# Substitutions in an antibody Fv against an archaeal pectin degradation protein

Target, a pectin degradation protein from Archaea (residues unprefixed): MNVTEWDDPDRIDDLPGGERRVLAATDELMLVHYSLEAGAEGEPHAHDETTQATFVIEGALELRGERSRTLEAGDSYVVPPGTVHGVRALEPCRVIDAFTPPLGAYTSE

Starting Fv (heavy chain H:, light chain L:, each numbered sequentially): VH: QVQLVQSGAEVKKPGASVKVSCKAFGYTFTGHFLHWVRQAPGQGLEWVGWIKPKHGGTRYAQKFQGRVTMTRDTSISTAYMELSRLRSDDTAVYYCARLPLTADDSDDSWGQGTMVTVSS VL: DIQMTQSPSSVSASVGDRVTIACQASQYINEYLNWYQQRPGKAPQLLIYKADSLQSGVPSRFSGSGSGTDFTLTINSLQPEDFATYYCQQNFMFPLTFGGGTKLEIK

The two are predicted to dock like this:
């Protein structure tokens, strides 16, 4: 059982308009917390092999994909491999992403 | 076909509260955010906040935090905005509206407006 | 908060003229800029969304352009029914904010 305390994350990255905090991870699954400032935008992208599940902790954001929609605290979505998606924070947001398999770019190497 | 119908004009004294209603027709009330926007006489438009009727979630402009409460009754497709501790500069027409929020959203439905006059 | 600055605050023009209204955001808003028309005594109506997309039912003499921070609304061949006040509004982030308005008067 791998436990990661909030104050001892695997990795913290500064982002344009936010922060990515890599939390508990195994070879099969990774949890990542994002803090996003209002107006933060991610370019639409897709993951080749990874399924992403996202839960919105706080705030409102636009989910961009084939059709755009607004999400708020308590909402969730799952992005299969190869599906183009992106987000824009309408206000300060916090989200949790789960990736299976983990994204190699986010590992602490 | 989308229609938002608001309650009638109100005259209030400073320090009182006002509650404006907005009844929705012609669409699924719980499927869309509903915004409140006000306009003081001869002035521009000012966003007050929104409510998401399905679960009652709200967001208010910081200026109104602590004085505004937005609620709804989904059984009658009606939203409410209550503004407390009224001041003379709260005199305005208050609109409920569906507004665009996403890149491909052209939502545009406005209530007829409710004049709220705050005077001694 | 994002401040929206409109210019001019008012304009007088003749039927058939071309009128251009400017709107500047205090920070980057991509293309998340809407234009509204408000006739006296009426609620605002959406003319243009996402900077340059014409709302259904709006005459083609209206057009919008811009991205980032600088936006314009253009009315080609002004008509008598275009007497109104025009507002820009950003929906890039909360709070939603409007420009101060431009009152268009027809000579």
């Amino acid at each position: 059982m791998n436990v990661t305390e909030w104050d001892d994350p695997d990795r913290i990255d500064d982002l344009p308009g936010g922060e990515r905090r890599v939390l508990a991870a195994t070879d099969e699954l990774m949890l990542v917390h994002y803090s996003l400032e209002a107006g933060a935008e991610g370019e639409p992208h897709a993951h080749d092999e990874t399924t992403q599940a996202t839960f919105v902790i706080e705030g409102a954001l636009e989910l961009r994909g084939e059709r755009s929609r607004t999400l708020e605290a308590g909402d969730s979505y799952v992005v299969p491999p190869g599906t183009v998606h992106g987000v824009r924070a309408l206000e300060p947001c916090r989200v949790i992403d789960a990736f299976t398999p983990p994204l190699g770019a986010y590992t602490s190497e | 076909q989308v229609q938002l119908v608001q309650s009638g004009a109100e005259v209030k004294k400073p320090g009182a509260s006002v509650k404006v209603s907005c009844k929705a027709f012609g669409y699924t009330f719980t499927g869309h955010f509903l915004h409140w926007v006000r306009q003081a006489p001869g002035q521009g438009l000012e966003w007050v906040g929104w409510i998401k009727p399905k679960h009652g979630g709200t967001r208010y402009a910081q200026k109104f935090q602590g004085r505004v409460t937005m609620t709804r009754d989904t059984s009658i497709s009606t939203a409410y905005m209550e503004l407390s501790r009224l001041r003379s500069d709260d005199t305005a027409v208050y609109y409920c509206a569906r507004l665009p929020l996403t890149a491909d959203d052209s939502d545009d439905s406005w209530g007829q407006g409710t004049m709220v006059t705050v005077s001694s | 908060d994002i401040q929206m600055t409109q210019s001019p605050s008012s304009v007088s023009a003749s039927v058939g003229d071309r009128v251009t209204i400017a709107c500047q955001a205090s920070q980057y808003i991509n293309e998340y800029l809407n234009w509204y028309q408000q006739r006296p005594g009426k609620a605002p109506q959406l003319l243009i969304y996402k900077a340059d997309s014409l709302q259904s039912g709006v005459p083609s003499r209206f057009s919008g352009s811009g991205s980032g921070t600088d936006f314009t609304l253009t009315i080609n061949s002004l008509q008598p029914e275009d007497f109104a006040t025009y507002y820009c509004q950003q929906n890039f982030m909360f709070p939603l904010t409007f420009g101060g308005g431009t009152k268009l008067e027809i000579k």

All structures and outcomes here came from computation, and no affinity was measured.

## Step 1: H:A103T

The substitution H:A103T made the modelled interaction much weaker. In CDR-H3, the alanine had hydrogen-bonded to target E62 through its backbone. Threonine could in principle do the same, but the variant had no reliable pose, and the contacts did not explain the loss. The starting Fv remained the working design.

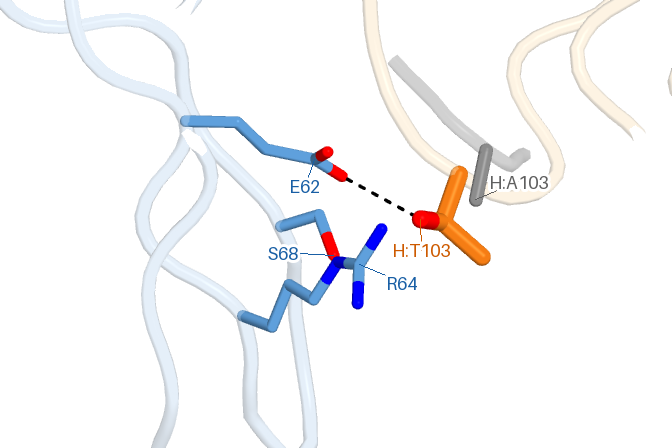
H:A103T beside target E62, R64 and S68, with the old side chain gray, the new one orange and target residues blue. These views use one predicted model apiece and draw its polar contacts as dashes; the text counts only contacts that most of the models share.

## Step 2: H:F33P and L:F92Y

Pairing H:F33P with L:F92Y gave a far poorer predicted binder, which was dropped. H:F33 had rested against target T70, while L:F92 had lain against G39, E41 and R88 and bonded to R88 through its backbone. The variant could not be placed with confidence. Proline removed an aromatic ring and constrained the backbone, and tyrosine added a hydroxyl to a packed ring, so either could have been responsible.

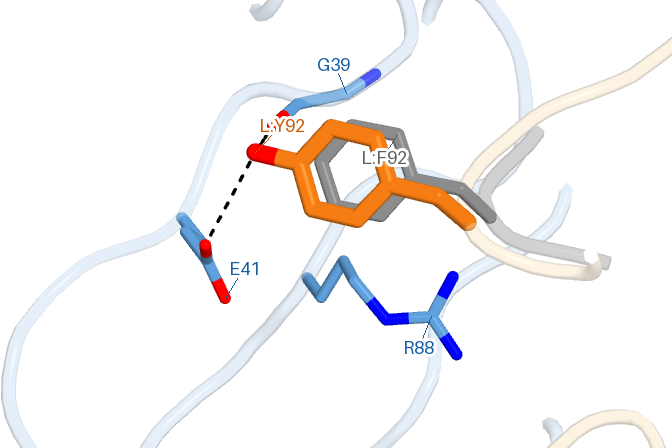
L:F92Y with target G39, E41 and R88.

## Step 3: L:Y32N

With L:Y32N, the modelled interaction weakened sharply. This CDR-L1 tyrosine had hydrogen-bonded to target E62, R64 and R88 and packed against R88. No dependable pose emerged for asparagine, which was probably too short to reach the same partners and had no ring to lay against the arginine. Tyrosine stayed.

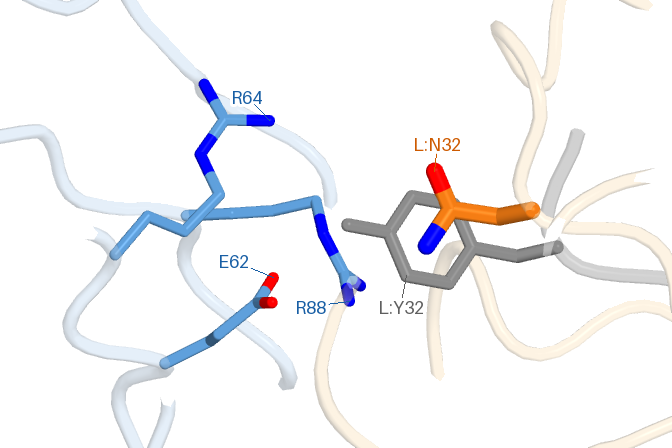
L:Y32N with target E62, R64 and R88.

## Step 4: H:W50E, L:N91W and L:F94H

Predicted binding fell steeply when H:W50E, L:N91W and L:F94H were combined, and none was kept. H:W50 had only grazed target E72, and the L:N91 backbone had bonded to R88. L:F94 had packed against L90 and E91, with a main-chain hydrogen bond to L90. The new pose was uncertain, leaving several possible causes: an acid near E72, a bulky tryptophan in CDR-L3, or a more polar ring against L90.

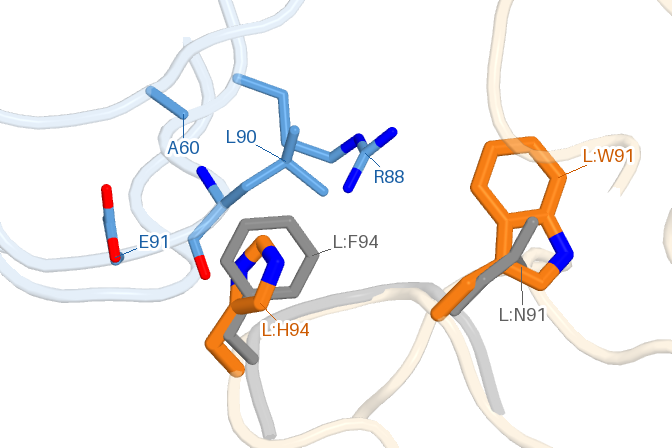
L:F94H and L:N91W, overlaid on the earlier design's pose, with target A60, R88, L90 and E91.

## Step 5: H:H55R

H:H55R left the modelled interaction essentially unchanged. The CDR-H2 histidine had made no lasting contact, whereas arginine formed salt bridges with target E72 and D75. Its charge suited this acidic patch, but the cost of desolvating and ordering a long side chain may have offset the attraction. The working design stayed as it was.

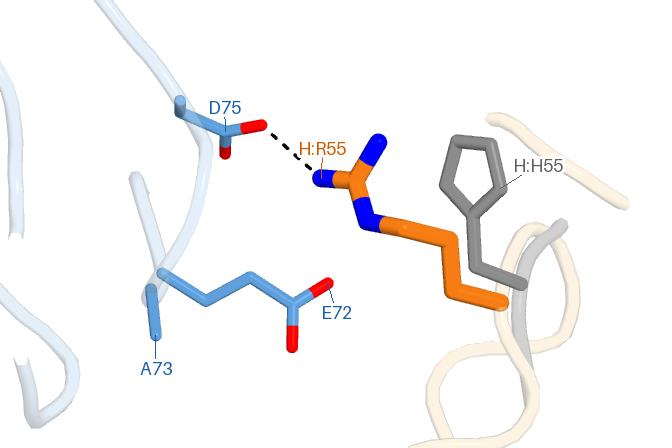
H:H55R with target E72, A73 and D75.

## Step 6: H:H55R, H:A103T and L:N91F

Together, H:H55R, H:A103T and L:N91F produced a better predicted binder, which became the working design. H:R55 again paired with target E72 and D75, and also bonded to the A73 backbone. H:T103 kept the backbone bond to E62 and added packing and side-chain hydrogen bonding there. L:F91 preserved the backbone bond to R88.

Neighbouring contacts shifted too. H:D104 bonded to the target S68 backbone, although it came near the like charge of E62. L:Y32 exchanged its hydrogen bonds with E62 and R88 for bonding to E41, and L:F92 stopped packing against R88. Since H:A103T alone had been very damaging and H:H55R alone neutral, the effects appeared to depend on context, and no single substitution could be credited.

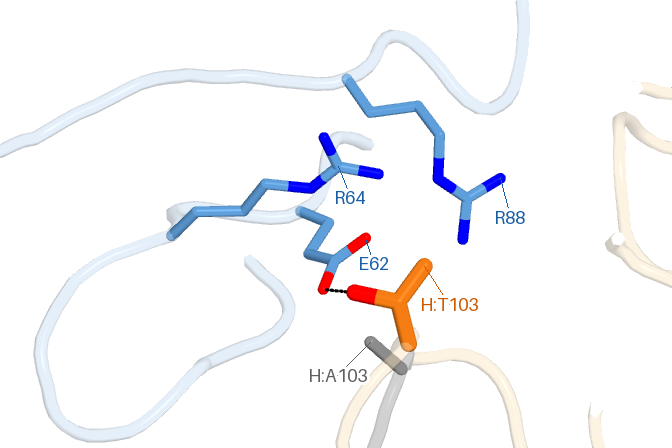
H:A103T with target E62, R64 and R88.

## Step 7: H:H32D

The modelled interaction grew stronger with H:H32D, and the substitution was carried forward. Neither histidine nor aspartate at this CDR-H1 position touched the target consistently. Elsewhere, H:K52 gained a hydrogen bond to the target T70 backbone, and H:R55 settled against E72. The benefit was therefore probably indirect, perhaps through the positioning of CDR-H2.

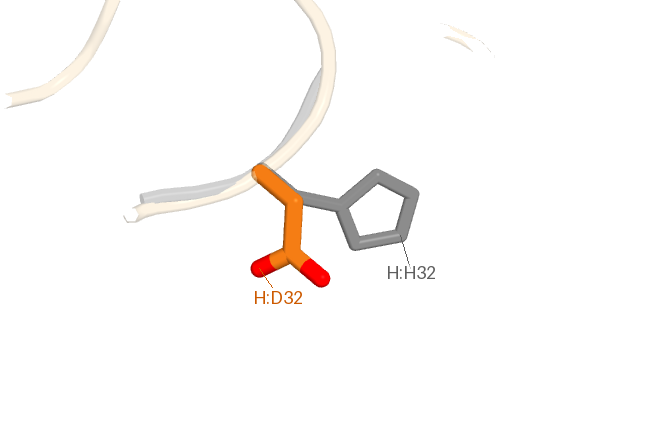
H:H32D, with no target residue near enough to be drawn.

## Step 8: H:T103S and L:F92T

H:T103S with L:F92T made a poorer predicted binder, and both were discarded. Serine retained the hydrogen bonds to target E62. L:T92 retained the backbone bond to R88 but lost the ring's packing against G39. H:K52 gained a salt bridge to E72, while L:K50 approached the similarly charged R64. Lost packing and charge repulsion were plausible causes, though the substitutions were not separated.

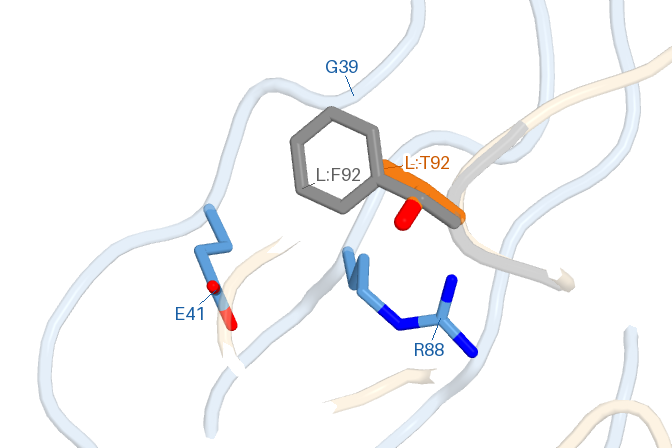
L:F92T with target G39, E41 and R88.

## Step 9: H:R55I and H:T103N

Introducing H:R55I and H:T103N weakened the modelled interaction, so neither was adopted. Isoleucine still lay against target E72 but gave up the salt bridges to E72 and D75 and the bond to A73. Asparagine packed against R64 and held E62 only through its backbone. L:F92 regained packing with R88, and L:Y32 lost its packing with E41. The missing polar contacts at either substituted position may have driven the decline.

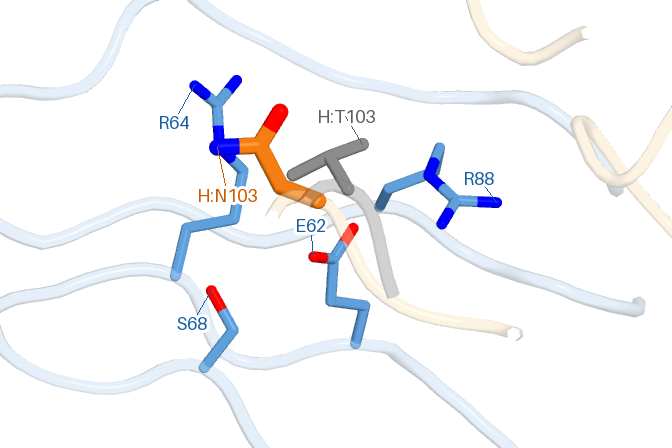
H:T103N with target E62, R64, S68 and R88.

## Step 10: H:R55Y, L:N30F and L:F94Y

The variant carrying H:R55Y, L:N30F and L:F94Y was a much poorer predicted binder and was set aside. Its placement was unreliable, so only the old contacts offered clues. Tyrosine at H:55 lacked the charge that had paired with target E72 and D75. Phenylalanine at L:30 could not reproduce the hydrogen bond to E41, and L:F94Y added a hydroxyl to the ring beside L90 and E91.

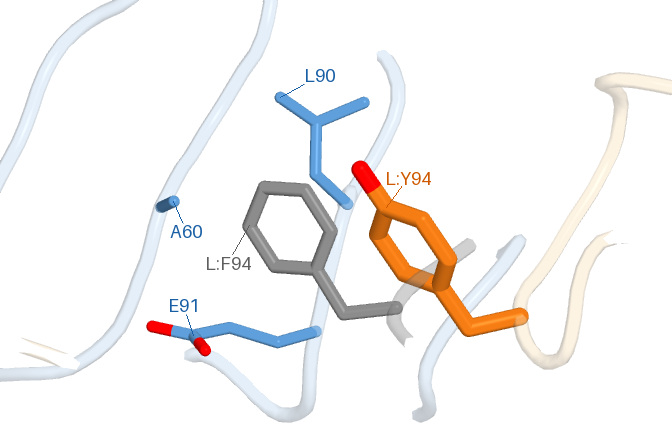
L:F94Y with target A60, L90 and E91.

## Step 11: H:T103E and L:P95L

After H:T103E and L:P95L, the modelled interaction was far weaker, and the pair was rejected. H:T103 had hydrogen-bonded to target E62, which a glutamate would be expected to repel. L:P95 had made no persistent contact but may have shaped CDR-L3 next to L:F94. With no trustworthy pose, both explanations remained open.

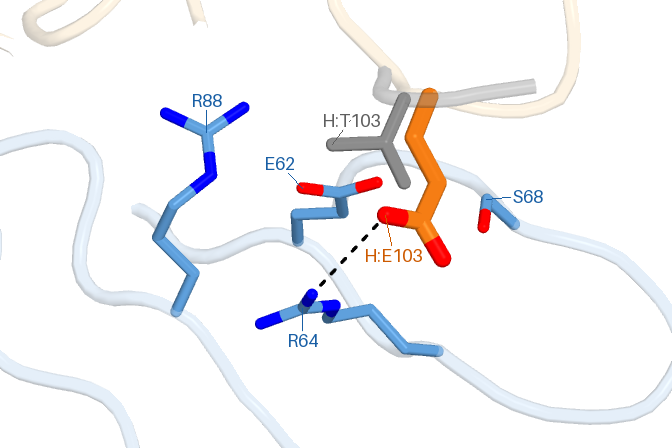
H:T103E with target E62, R64, S68 and R88.

## Step 12: H:K52Y

H:K52Y yielded a poorer predicted binder. Tyrosine packed against target E72 as lysine had, but the hydrogen bond to the T70 backbone disappeared. This suggested that packing alone was insufficient here, and that lysine's flexible, amine-tipped chain reached the target backbone more easily. Lysine was retained.

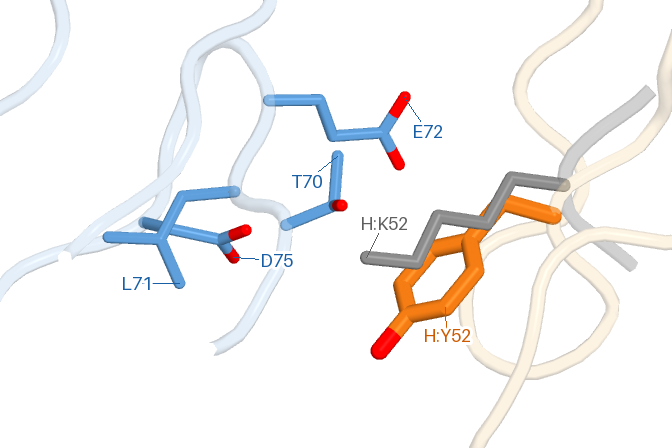
H:K52Y with target T70, L71, E72 and D75.

## Step 13: H:K52H and H:R55N

Combining H:K52H and H:R55N greatly weakened the modelled interaction, and the working design stood. The original residues had both packed against target E72. Between them, they had also bonded to the T70 and A73 backbones and formed salt bridges with E72 and D75. No convincing pose was found, but the shorter, largely neutral replacements probably lacked the reach and charge for this patch.

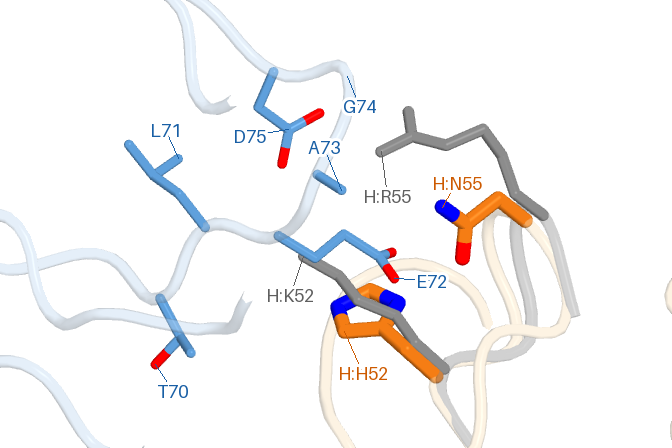
H:R55N and H:K52H, overlaid on the earlier design's pose, with target T70, L71, E72, A73, G74 and D75.

## Step 14: H:T102Q

Predicted binding was about the same with H:T102Q, which was not taken forward. Glutamine preserved the packing against target E62, S68 and R69 and added a hydrogen bond to T70, while H:T103 gained packing with E62. The new bond may merely have replaced one to water.

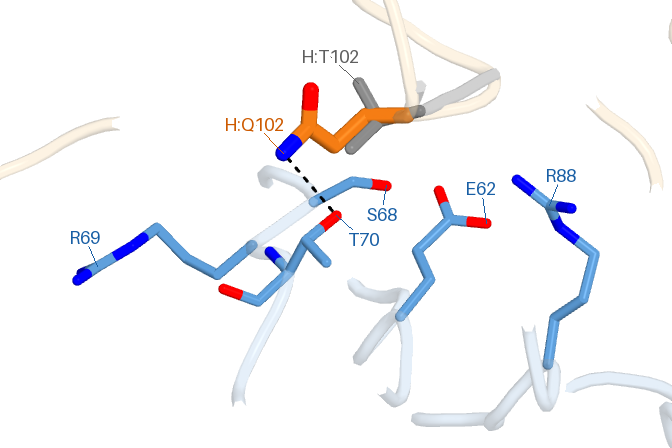
H:T102Q with target E62, S68, R69, T70 and R88.

## Step 15: H:T102I

H:T102I made no appreciable difference to the modelled interaction, and threonine stayed. Isoleucine covered the same target residues, E62, S68 and R69, although H:D104 lost its hydrogen bond and packing with S68. Position H:102 thus seemed to accept either polar or nonpolar side chains that maintained the packing.

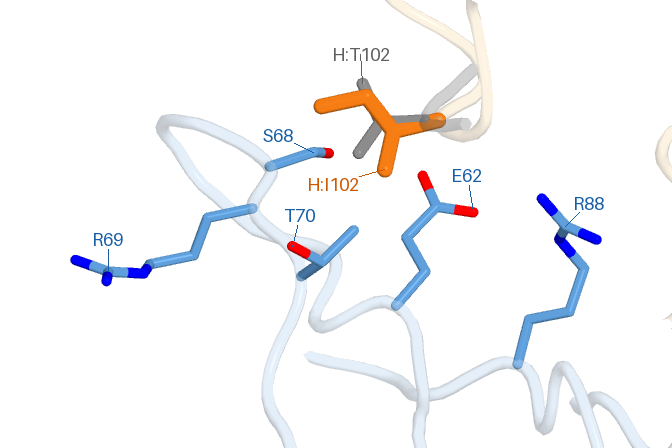
H:T102I with target E62, S68, R69, T70 and R88.

## Step 16: L:F94Y

On its own, L:F94Y gave a far poorer predicted binder and was discarded. Phenylalanine had packed against target L90 and E91 while its backbone bonded to that of L90. The variant's binding geometry was unresolved, but the added hydroxyl may have crowded the site or been buried without a partner. This substitution could have sufficed for the decline in step 10, although that did not clear the other two.

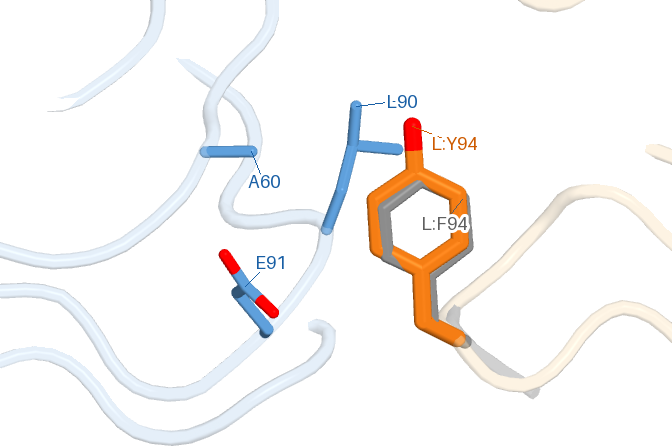
L:F94Y with target A60, L90 and E91.

## Step 17: H:R55L and L:M93D

The pair H:R55L and L:M93D left the modelled interaction much weaker and was not kept. Leucine could not supply arginine's salt bridges to target E72 and D75 or its bond to A73. Aspartate put a charge where methionine had touched the nonpolar A38. Either mismatch could have mattered, and no credible pose was available to distinguish them.

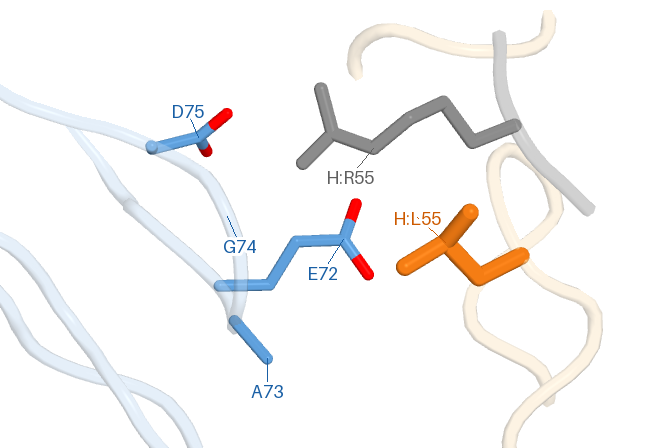
H:R55L with target E72, A73, G74 and D75.

## Step 18: H:G57S and H:L101T

With H:G57S and H:L101T, the modelled interaction became stronger, and both entered the working design. Glycine had scarcely reached target E72, whereas serine hydrogen-bonded to it. H:T101 kept the backbone bond to R88 and added packing against L90. H:K52 also gained a bond to the T70 side chain, and H:T103 packed against E62. Both small hydroxyl-bearing residues appeared to fit well, but their contributions were not isolated.

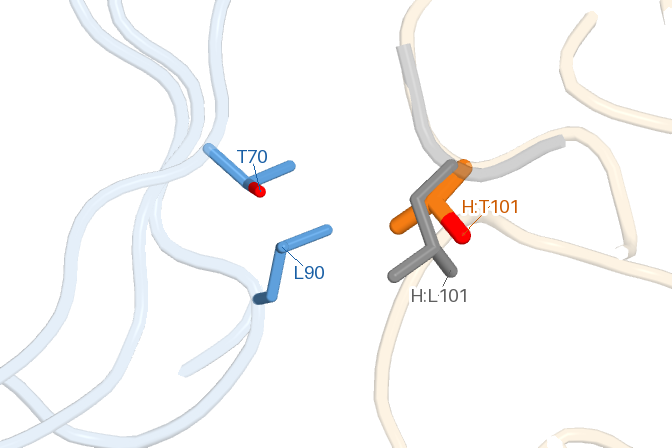
H:L101T with target T70 and L90.

## The resulting design

The design from step 18 was the best overall and a far better predicted binder than the starting Fv, with a confidently modelled interface. It carried H:H32D, H:H55R, H:G57S, H:L101T, H:A103T and L:N91F.

Final sequence: VH: QVQLVQSGAEVKKPGASVKVSCKAFGYTFTGDFLHWVRQAPGQGLEWVGWIKPKRGSTRYAQKFQGRVTMTRDTSISTAYMELSRLRSDDTAVYYCARLPTTTDDSDDSWGQGTMVTVSS VL: DIQMTQSPSSVSASVGDRVTIACQASQYINEYLNWYQQRPGKAPQLLIYKADSLQSGVPSRFSGSGSGTDFTLTINSLQPEDFATYYCQQFFMFPLTFGGGTKLEIK

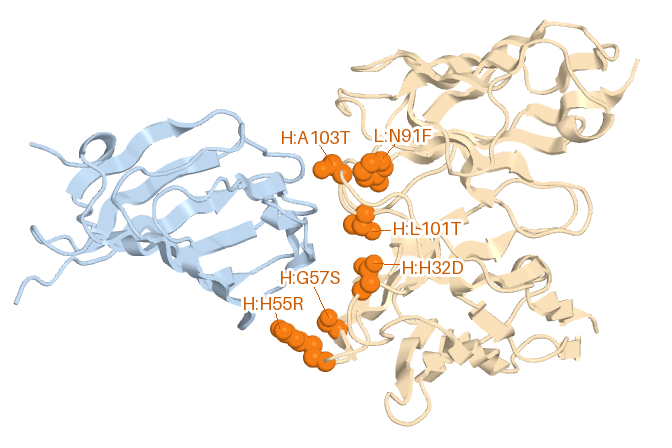
The whole final complex, with the target pale blue, the binder pale orange and side chains that differ from the start as orange spheres.

## What the predictions favored

Along target T70 to D75, the predictions favored long basic side chains and hydrogen-bond donors in CDR-H2. H:K52 bonded to T70, H:R55 paired with E72 and D75, and H:S57 offered a hydroxyl to E72. Arginine at H:55 brought no gain alone, although every combination that later removed it fared worse. H:F33 added aromatic packing against T70, and H:R59 paired with E91.

Around target E62, S68, R88 and L90, the favored CDR-H3 had threonines at H:101 to H:103, combining close packing with backbone hydrogen bonds from H:101 and H:103. H:102 tolerated glutamine or isoleucine, whereas H:T103 succeeded only alongside other changes. Away from direct contact, aspartate was preferred to histidine at H:32.

On the light chain, the predictions favored aromatic residues: L:Y32 against target E41, R64 and R88, L:F92 against G39, and L:F94 against L90. The L:F91 and L:F92 backbones held R88, the polar L:N30 bonded to E41, and the nonpolar L:M93 covered A38.

The clearest substitutions to avoid were L:Y32N, L:F94Y and, less severely, H:K52Y. Combined substitutions argued more tentatively against acids facing target E62, E72 or A38, and against removing positive charge from CDR-H2. An extra salt bridge or hydrogen bond did not by itself ensure stronger predicted binding.